# Fitting a nanobody to a tetratricopeptide repeat protein

A methionine near the C-terminus of the target, a bacterial tetratricopeptide repeat protein, sits among the framework side chains of the starting nanobody. The nanobody's three binding loops, CDR1 to CDR3, lie mostly along the neighboring helices.

Target sequence: MIHADLLAALDAALAGDWDRAHAITQKDERDPLACWIHAVLHKIEGDVCNSRYWYARAGHDYDEYPDAREELAAIRARLAPTLPGMPD

Starting binder: QVQLVESGGGMVQPGGSLRLSCAASGFTSGNLPSSWVRRAPGKGPEWVSTIGSNGRYTDYADSVKGRFTISRDNAKNTLYLQMNSLKPEDTALYYCAKLYLGAGGINYYWGQGTQVTVSS

Predicted complex (target, then binder):
Amino acid sequence: MIHADLLAALDAALAGDWDRAHAITQKDERDPLACWIHAVLHKIEGDVCNSRYWYARAGHDYDEYPDAREELAAIRARLAPTLPGMPD
Amino acid sequence: QVQLVESGGGMVQPGGSLRLSCAASGFTSGNLPSSWVRRAPGKGPEWVSTIGSNGRYTDYADSVKGRFTISRDNAKNTLYLQMNSLKPEDTALYYCAKLYLGAGGINYYWGQGTQVTVSS
Repeated sequence: MIHADLLAALDAALAGDWDRAHAITQKDERDPLACWIHAVLHKIEGDVCNSRYWYARAGHDYDEYPDAREELAAIRARLAPTLPGMPD
Repeated sequence: QVQLVESGGGMVQPGGSLRLSCAASGFTSGNLPSSWVRRAPGKGPEWVSTIGSNGRYTDYADSVKGRFTISRDNAKNTLYLQMNSLKPEDTALYYCAKLYLGAGGINYYWGQGTQVTVSS
């Protein structure tokens, strides 16, 4: 999955558009970052079993970030080439 | 009037250590995830490390894991990056960043950067 798709999913999730974010992450069930965002989306909705399934596929822990919005922001930071407002 | 100011950069030989600081002022909201991002000469930005708002969770790029340690002191509004076992490929301008989540979307606040040069 390309970075533009991952950013679109993250930005949709942070804007509260759960359905759009979820639809994007479902397009690639093997990309580790897509799986991670997918896992957080299920944590946001309270689907613990499904969330833990996607965390396992992503290689991240369900409890690593107690605040899901902080977690989405942390994932977004990993895509640094497109961070808004960076100097230079 | 939000301001982030990095310091602690400099020239160091391979294998050396540096400690970067990022002092925050003018923030009116609670703690947010904070990151270090670096830009090497002629290259695009590279994410280095992120720390959660309360400091309990940290994450690192594979290229620095085991050598760099991110920390924060929320009482002092200061973010740190301890860099050990420095290599020439760590040469870059290092920026601190905070993600500020407003009602209208995501804002990133950036410092000016502090230069780290690892050279014989």

That methionine is target M86, and binder V37, R39, P45, Y95 and W110 surround it. Each candidate makes one replacement in the binder and is compared with the best design so far. All structures and changes in binding here are predictions, not measurements.

## CDR1 against the helix

Q: Binder P33, in CDR1, rests against target E70. What does P33R do?

A: Predicted affinity falls sharply, and the starting design stays. Arginine might seem a natural partner for glutamate, but the model cannot place this candidate reliably. The long side chain probably lacks room.

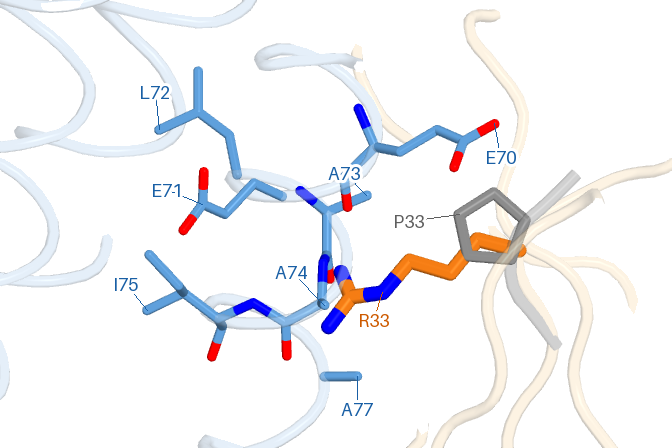
P33R laid onto the earlier design's pose, with the old side chain gray, the new one orange, and target residues including E70, A73 and A74 blue. In every panel, a dashed line is a polar contact in that particular model; only those that persist from model to model count as bonds in the text.

Q: What if the same proline beside target E70 becomes valine, P33V?

A: Predicted binding is improved, and P33V is carried forward. The valine meets target A73 and A74, whose methyl groups likely suit a compact nonpolar neighbor.

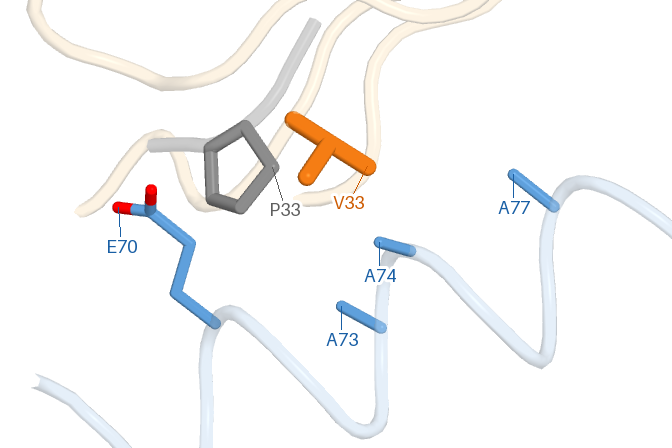
P33V with target E70, A73, A74 and A77.

## The loops around target R69 and E70

Q: In CDR3, binder L101 leans on target R69. How does L101V fare?

A: It is far superior by the score and becomes the best design so far. Valine keeps the contact, while hydrogen bonds appear from the binder S53 backbone to target E70 and from binder Y95 to the target P87 backbone. Binder V33 trades target A73 for E70. The shorter side chain may let the whole nanobody settle differently.

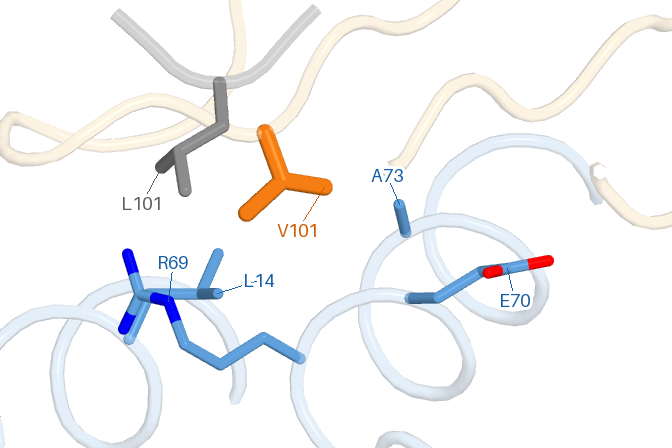
L101V with target L14, R69, E70 and A73.

Q: Binder G52, in CDR2, only grazes target Y65 and E70. What follows from G52S?

A: Predicted binding is essentially unchanged, so glycine stays. Serine lies against target Y65, but binder L99 loses target R76, and such shifts may cancel.

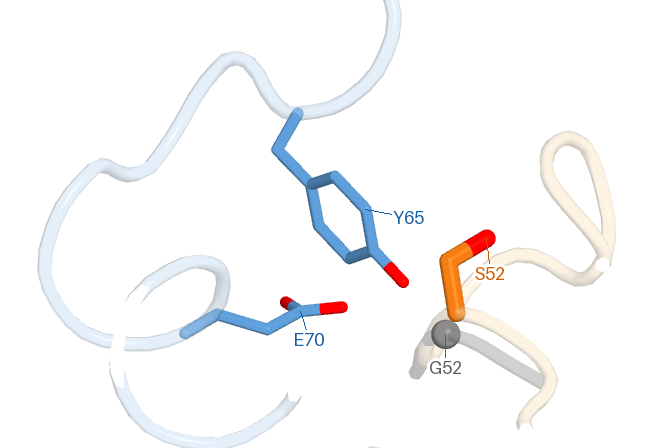
G52S beside target Y65 and E70.

Q: Binder L99, in CDR3, covers target A73, R76 and A77. How does its isomer compare, in L99I?

A: Predicted affinity falls steeply, and leucine is retained. Isoleucine reaches both alanines but misses target R76, which also loses its hydrogen bond with binder Y108. Branching nearer the backbone seems to spoil the fit.

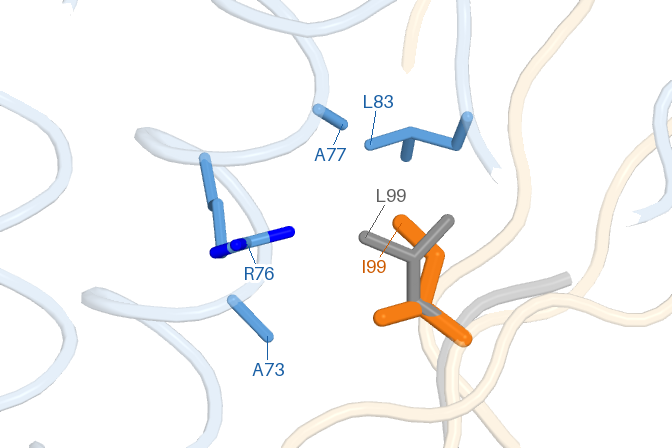
L99I with target A73, R76, A77 and L83.

Q: Binder G104, in CDR3, has no lasting contact with the target. What comes of G104Y?

A: The candidate is about level by the score and is set aside. The ring merely brushes target R69, presumably burying too little surface to matter.

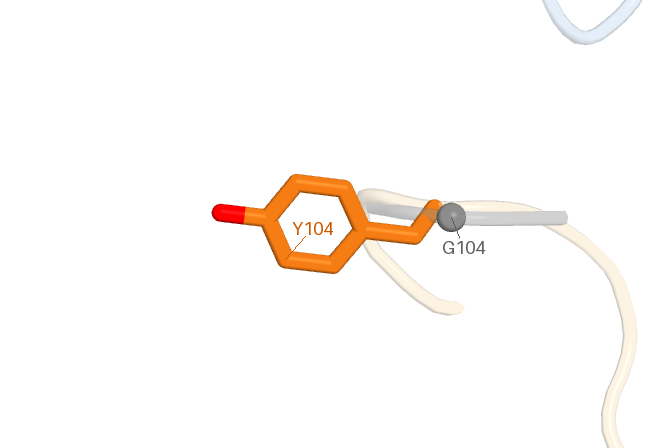
G104Y, with no target residue near enough to draw.

Q: In CDR1, binder N31 forms a hydrogen bond with target D67. What does N31S change?

A: Predicted binding stays much the same, and asparagine remains. Serine preserves the bond and also touches target E70, suggesting that either small polar side chain serves.

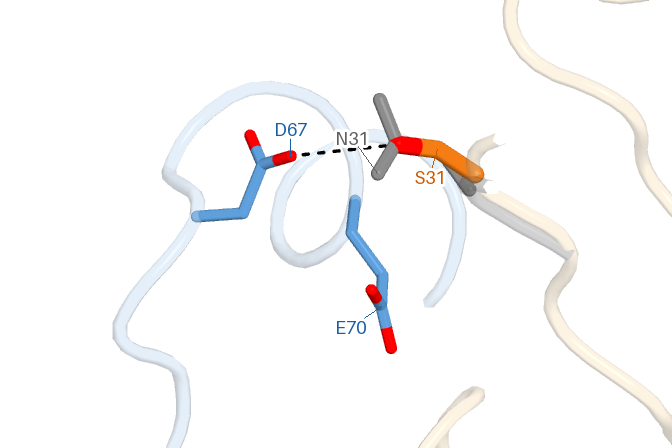
N31S beside target D67 and E70.

Q: Binder T50, in CDR2, lightly touches target Y65, A74 and A77. How does T50I turn out?

A: It is computed to be strongly unfavorable and is dropped. Isoleucine gains firmer contact with target A74, but binder V33 loses that same alanine, and binder Y95 loses its hydrogen bond to target P87. The added bulk may wedge the surfaces apart.

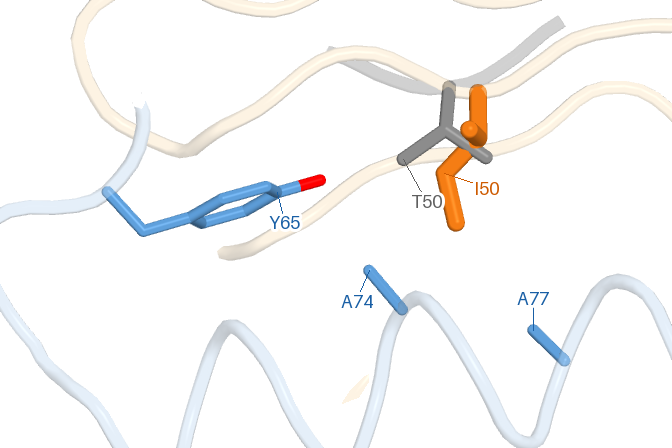
T50I with target Y65, A74 and A77.

Q: Binder S53, in CDR2, hydrogen-bonds to target E70 through both backbone and side chain. What is the effect of S53H?

A: Predicted affinity hardly moves, so serine stays. Histidine keeps both bonds and also presses against the glutamate, a contact that apparently adds little.

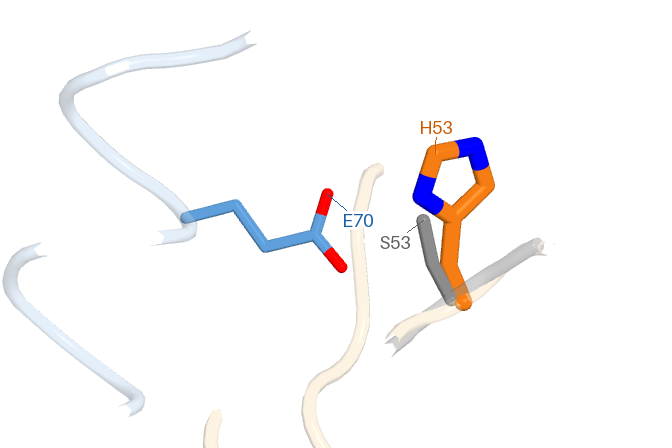
S53H beside target E70.

## CDR1 between target E70 and A74

Q: Binder V33 now sits against target E70 and A74. What happens with V33L?

A: Predicted binding is reduced, and valine is kept. Leucine adds target A73 to those contacts, yet binder L99 loses target R76. The larger residue may gain its contact at a neighbor's expense.

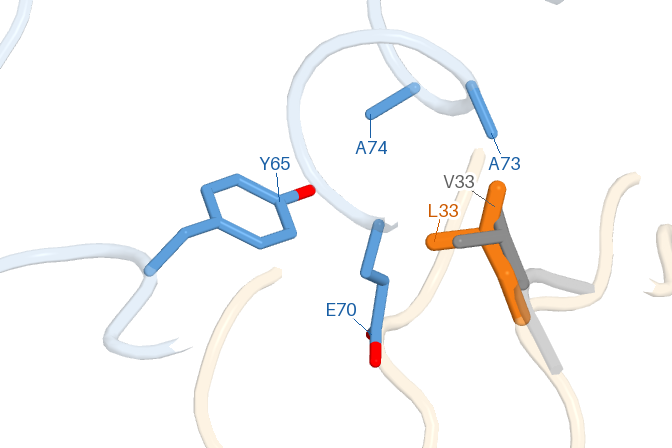
V33L with target Y65, E70, A73 and A74.

Q: With L101V in place and binder V33 touching target E70 and A74, how does V33R fare?

A: It is far inferior by the score and is discarded. Once again arginine yields no dependable arrangement of the complex, consistent with a spot too tight for a long, charged side chain.

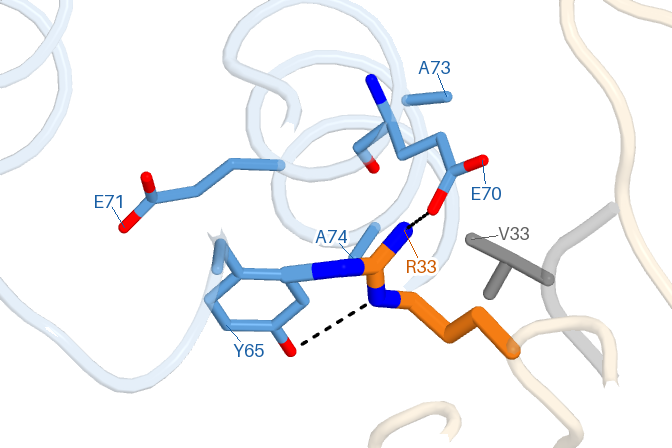
V33R with target residues including E70, A73 and A74.

Q: And if that valine against target E70 and A74 becomes alanine, V33A?

A: Predicted affinity falls a long way, so valine stays. Alanine touches target E70 and makes a backbone hydrogen bond to it, but no longer reaches target A74. Together, these candidates suggest a narrow size preference centered on valine.

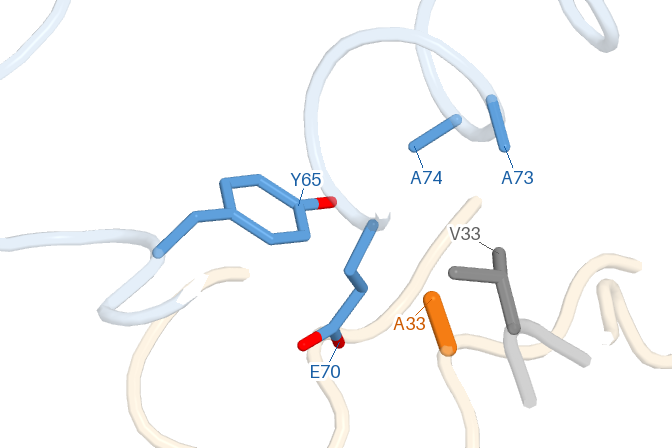
V33A with target Y65, E70, A73 and A74.

## CDR3 over target R76

Q: Binder I106, in CDR3, spans target L14, A73 and R76. What does I106V do?

A: Predicted binding is greatly reduced, and isoleucine remains. Of the three partners, valine keeps only target L14. One carbon shorter, it seems unable to bridge the two helices.

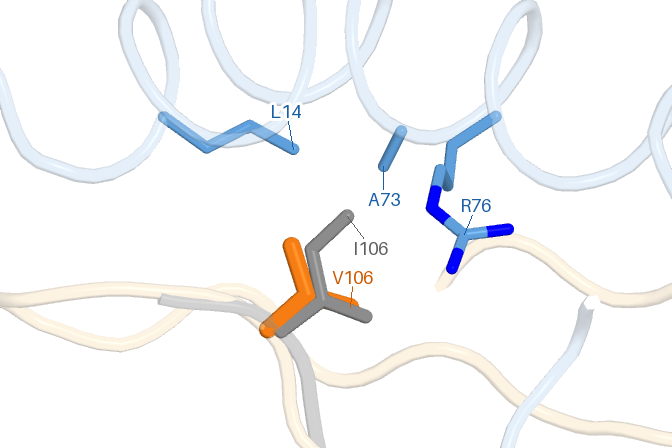
I106V with target L14, A73 and R76.

Q: Binder Y108, in CDR3, lies across target R76, L83 and P84 and hydrogen-bonds to the arginine. What results from Y108K?

A: The replacement is computed to be highly unfavorable and is not kept. Lysine finds a hydrogen bond to target T82 but gives up the ring's packing and brings a positive charge near target R76. Both repulsion and lost nonpolar contact probably contribute.

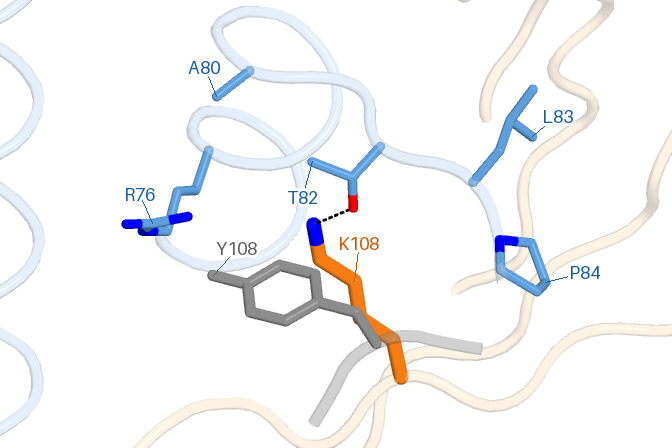
Y108K with target R76, A80, T82, L83 and P84.

## CDR2 at target E64 and Y65

Q: Binder Y57, in CDR2, rests on target E64 and Y65. How does Y57T compare?

A: Predicted affinity rises, and Y57T joins the best design so far. Threonine keeps both contacts and adds a hydrogen bond to the backbone of target E64. Its short side chain likely places a hydroxyl where this target loop can use it.

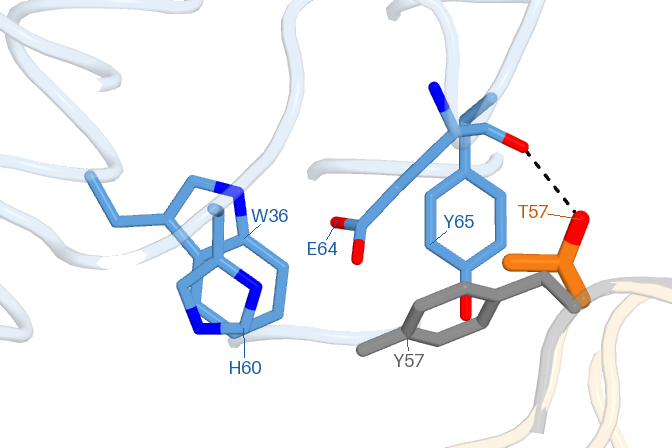
Y57T with target W36, H60, E64 and Y65.

## CDR3 between the tail and the helices

Q: Binder Y108 still contacts target R76, L83 and P84. What does Y108I bring?

A: Predicted binding is about unchanged, and tyrosine stays. Isoleucine loses target R76, hydrogen bond included, but holds target L83 and P84. Set beside Y108K, this suggests that nonpolar contact with the tail matters more than that bond.

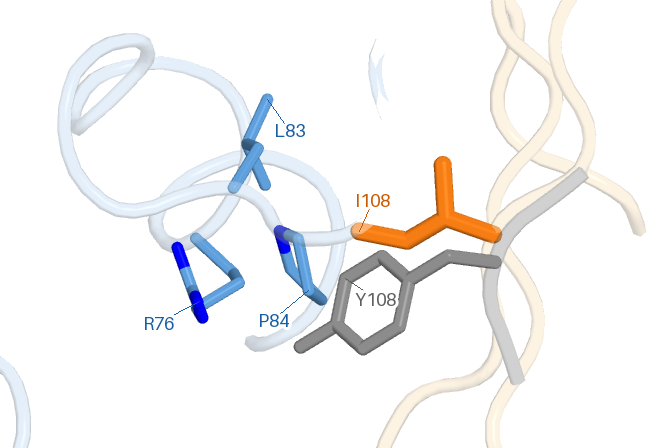
Y108I with target R76, L83 and P84.

Q: Binder I106 still touches target L14, A73 and R76. What about I106Q?

A: Predicted affinity falls sharply, so isoleucine is retained. Glutamine keeps target L14 and hydrogen-bonds to target D11, but like valine it loses target A73 and R76. The new polar bond apparently cannot repay the lost packing.

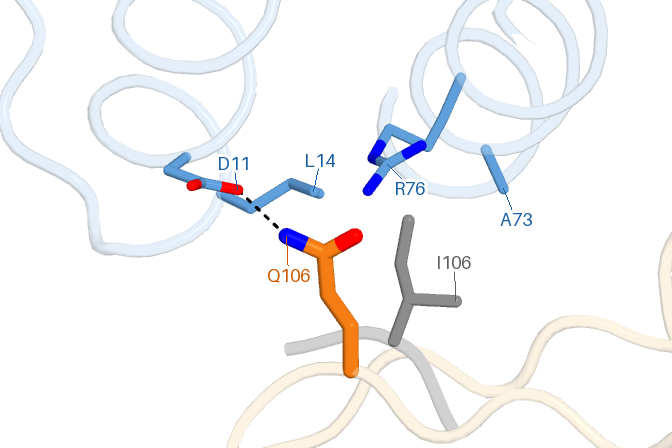
I106Q with target D11, L14, A73 and R76.

## The whole interface

The best design overall carries P33V+L101V+Y57T and is far superior to the start by the score.

Final binder: QVQLVESGGGMVQPGGSLRLSCAASGFTSGNLVSSWVRRAPGKGPEWVSTIGSNGRTTDYADSVKGRFTISRDNAKNTLYLQMNSLKPEDTALYYCAKLYVGAGGINYYWGQGTQVTVSS

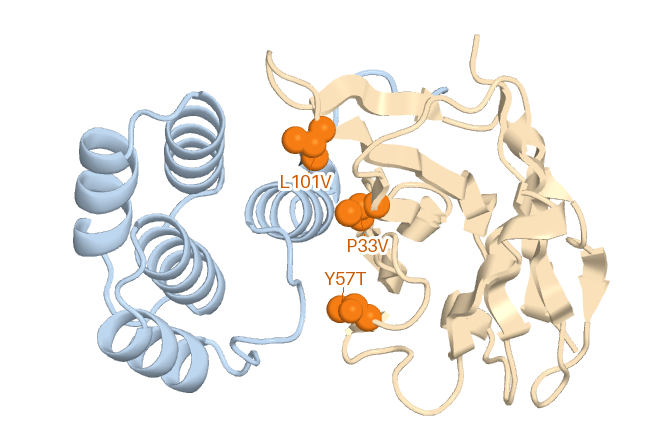
The final complex, with the target pale blue, the binder pale orange, and the side chains from P33V+L101V+Y57T as orange spheres.

The predictions favor closely sized nonpolar side chains along the target's helices: valine at binder positions 33 and 101, leucine at 99 and isoleucine at 106. Binder position 108 suits tyrosine or isoleucine lying on target L83 and P84. Polar contacts complete this face, with binder T57 bonding to the backbone of target E64, asparagine or serine at binder 31 to target D67, and serine or histidine at binder 53 to target E70.

In the model, binder V37, R39, P45, Y95 and W110 still enclose target M86, and binder W47 and D59 hold target R78, although no candidate tests these positions.

On the binder, the predictions argue against arginine, leucine or alanine at 33, isoleucine at 50 or 99, a shorter or polar residue at 106, and a positive charge at 108. They favor side chains that fit without costing their neighbors important contacts.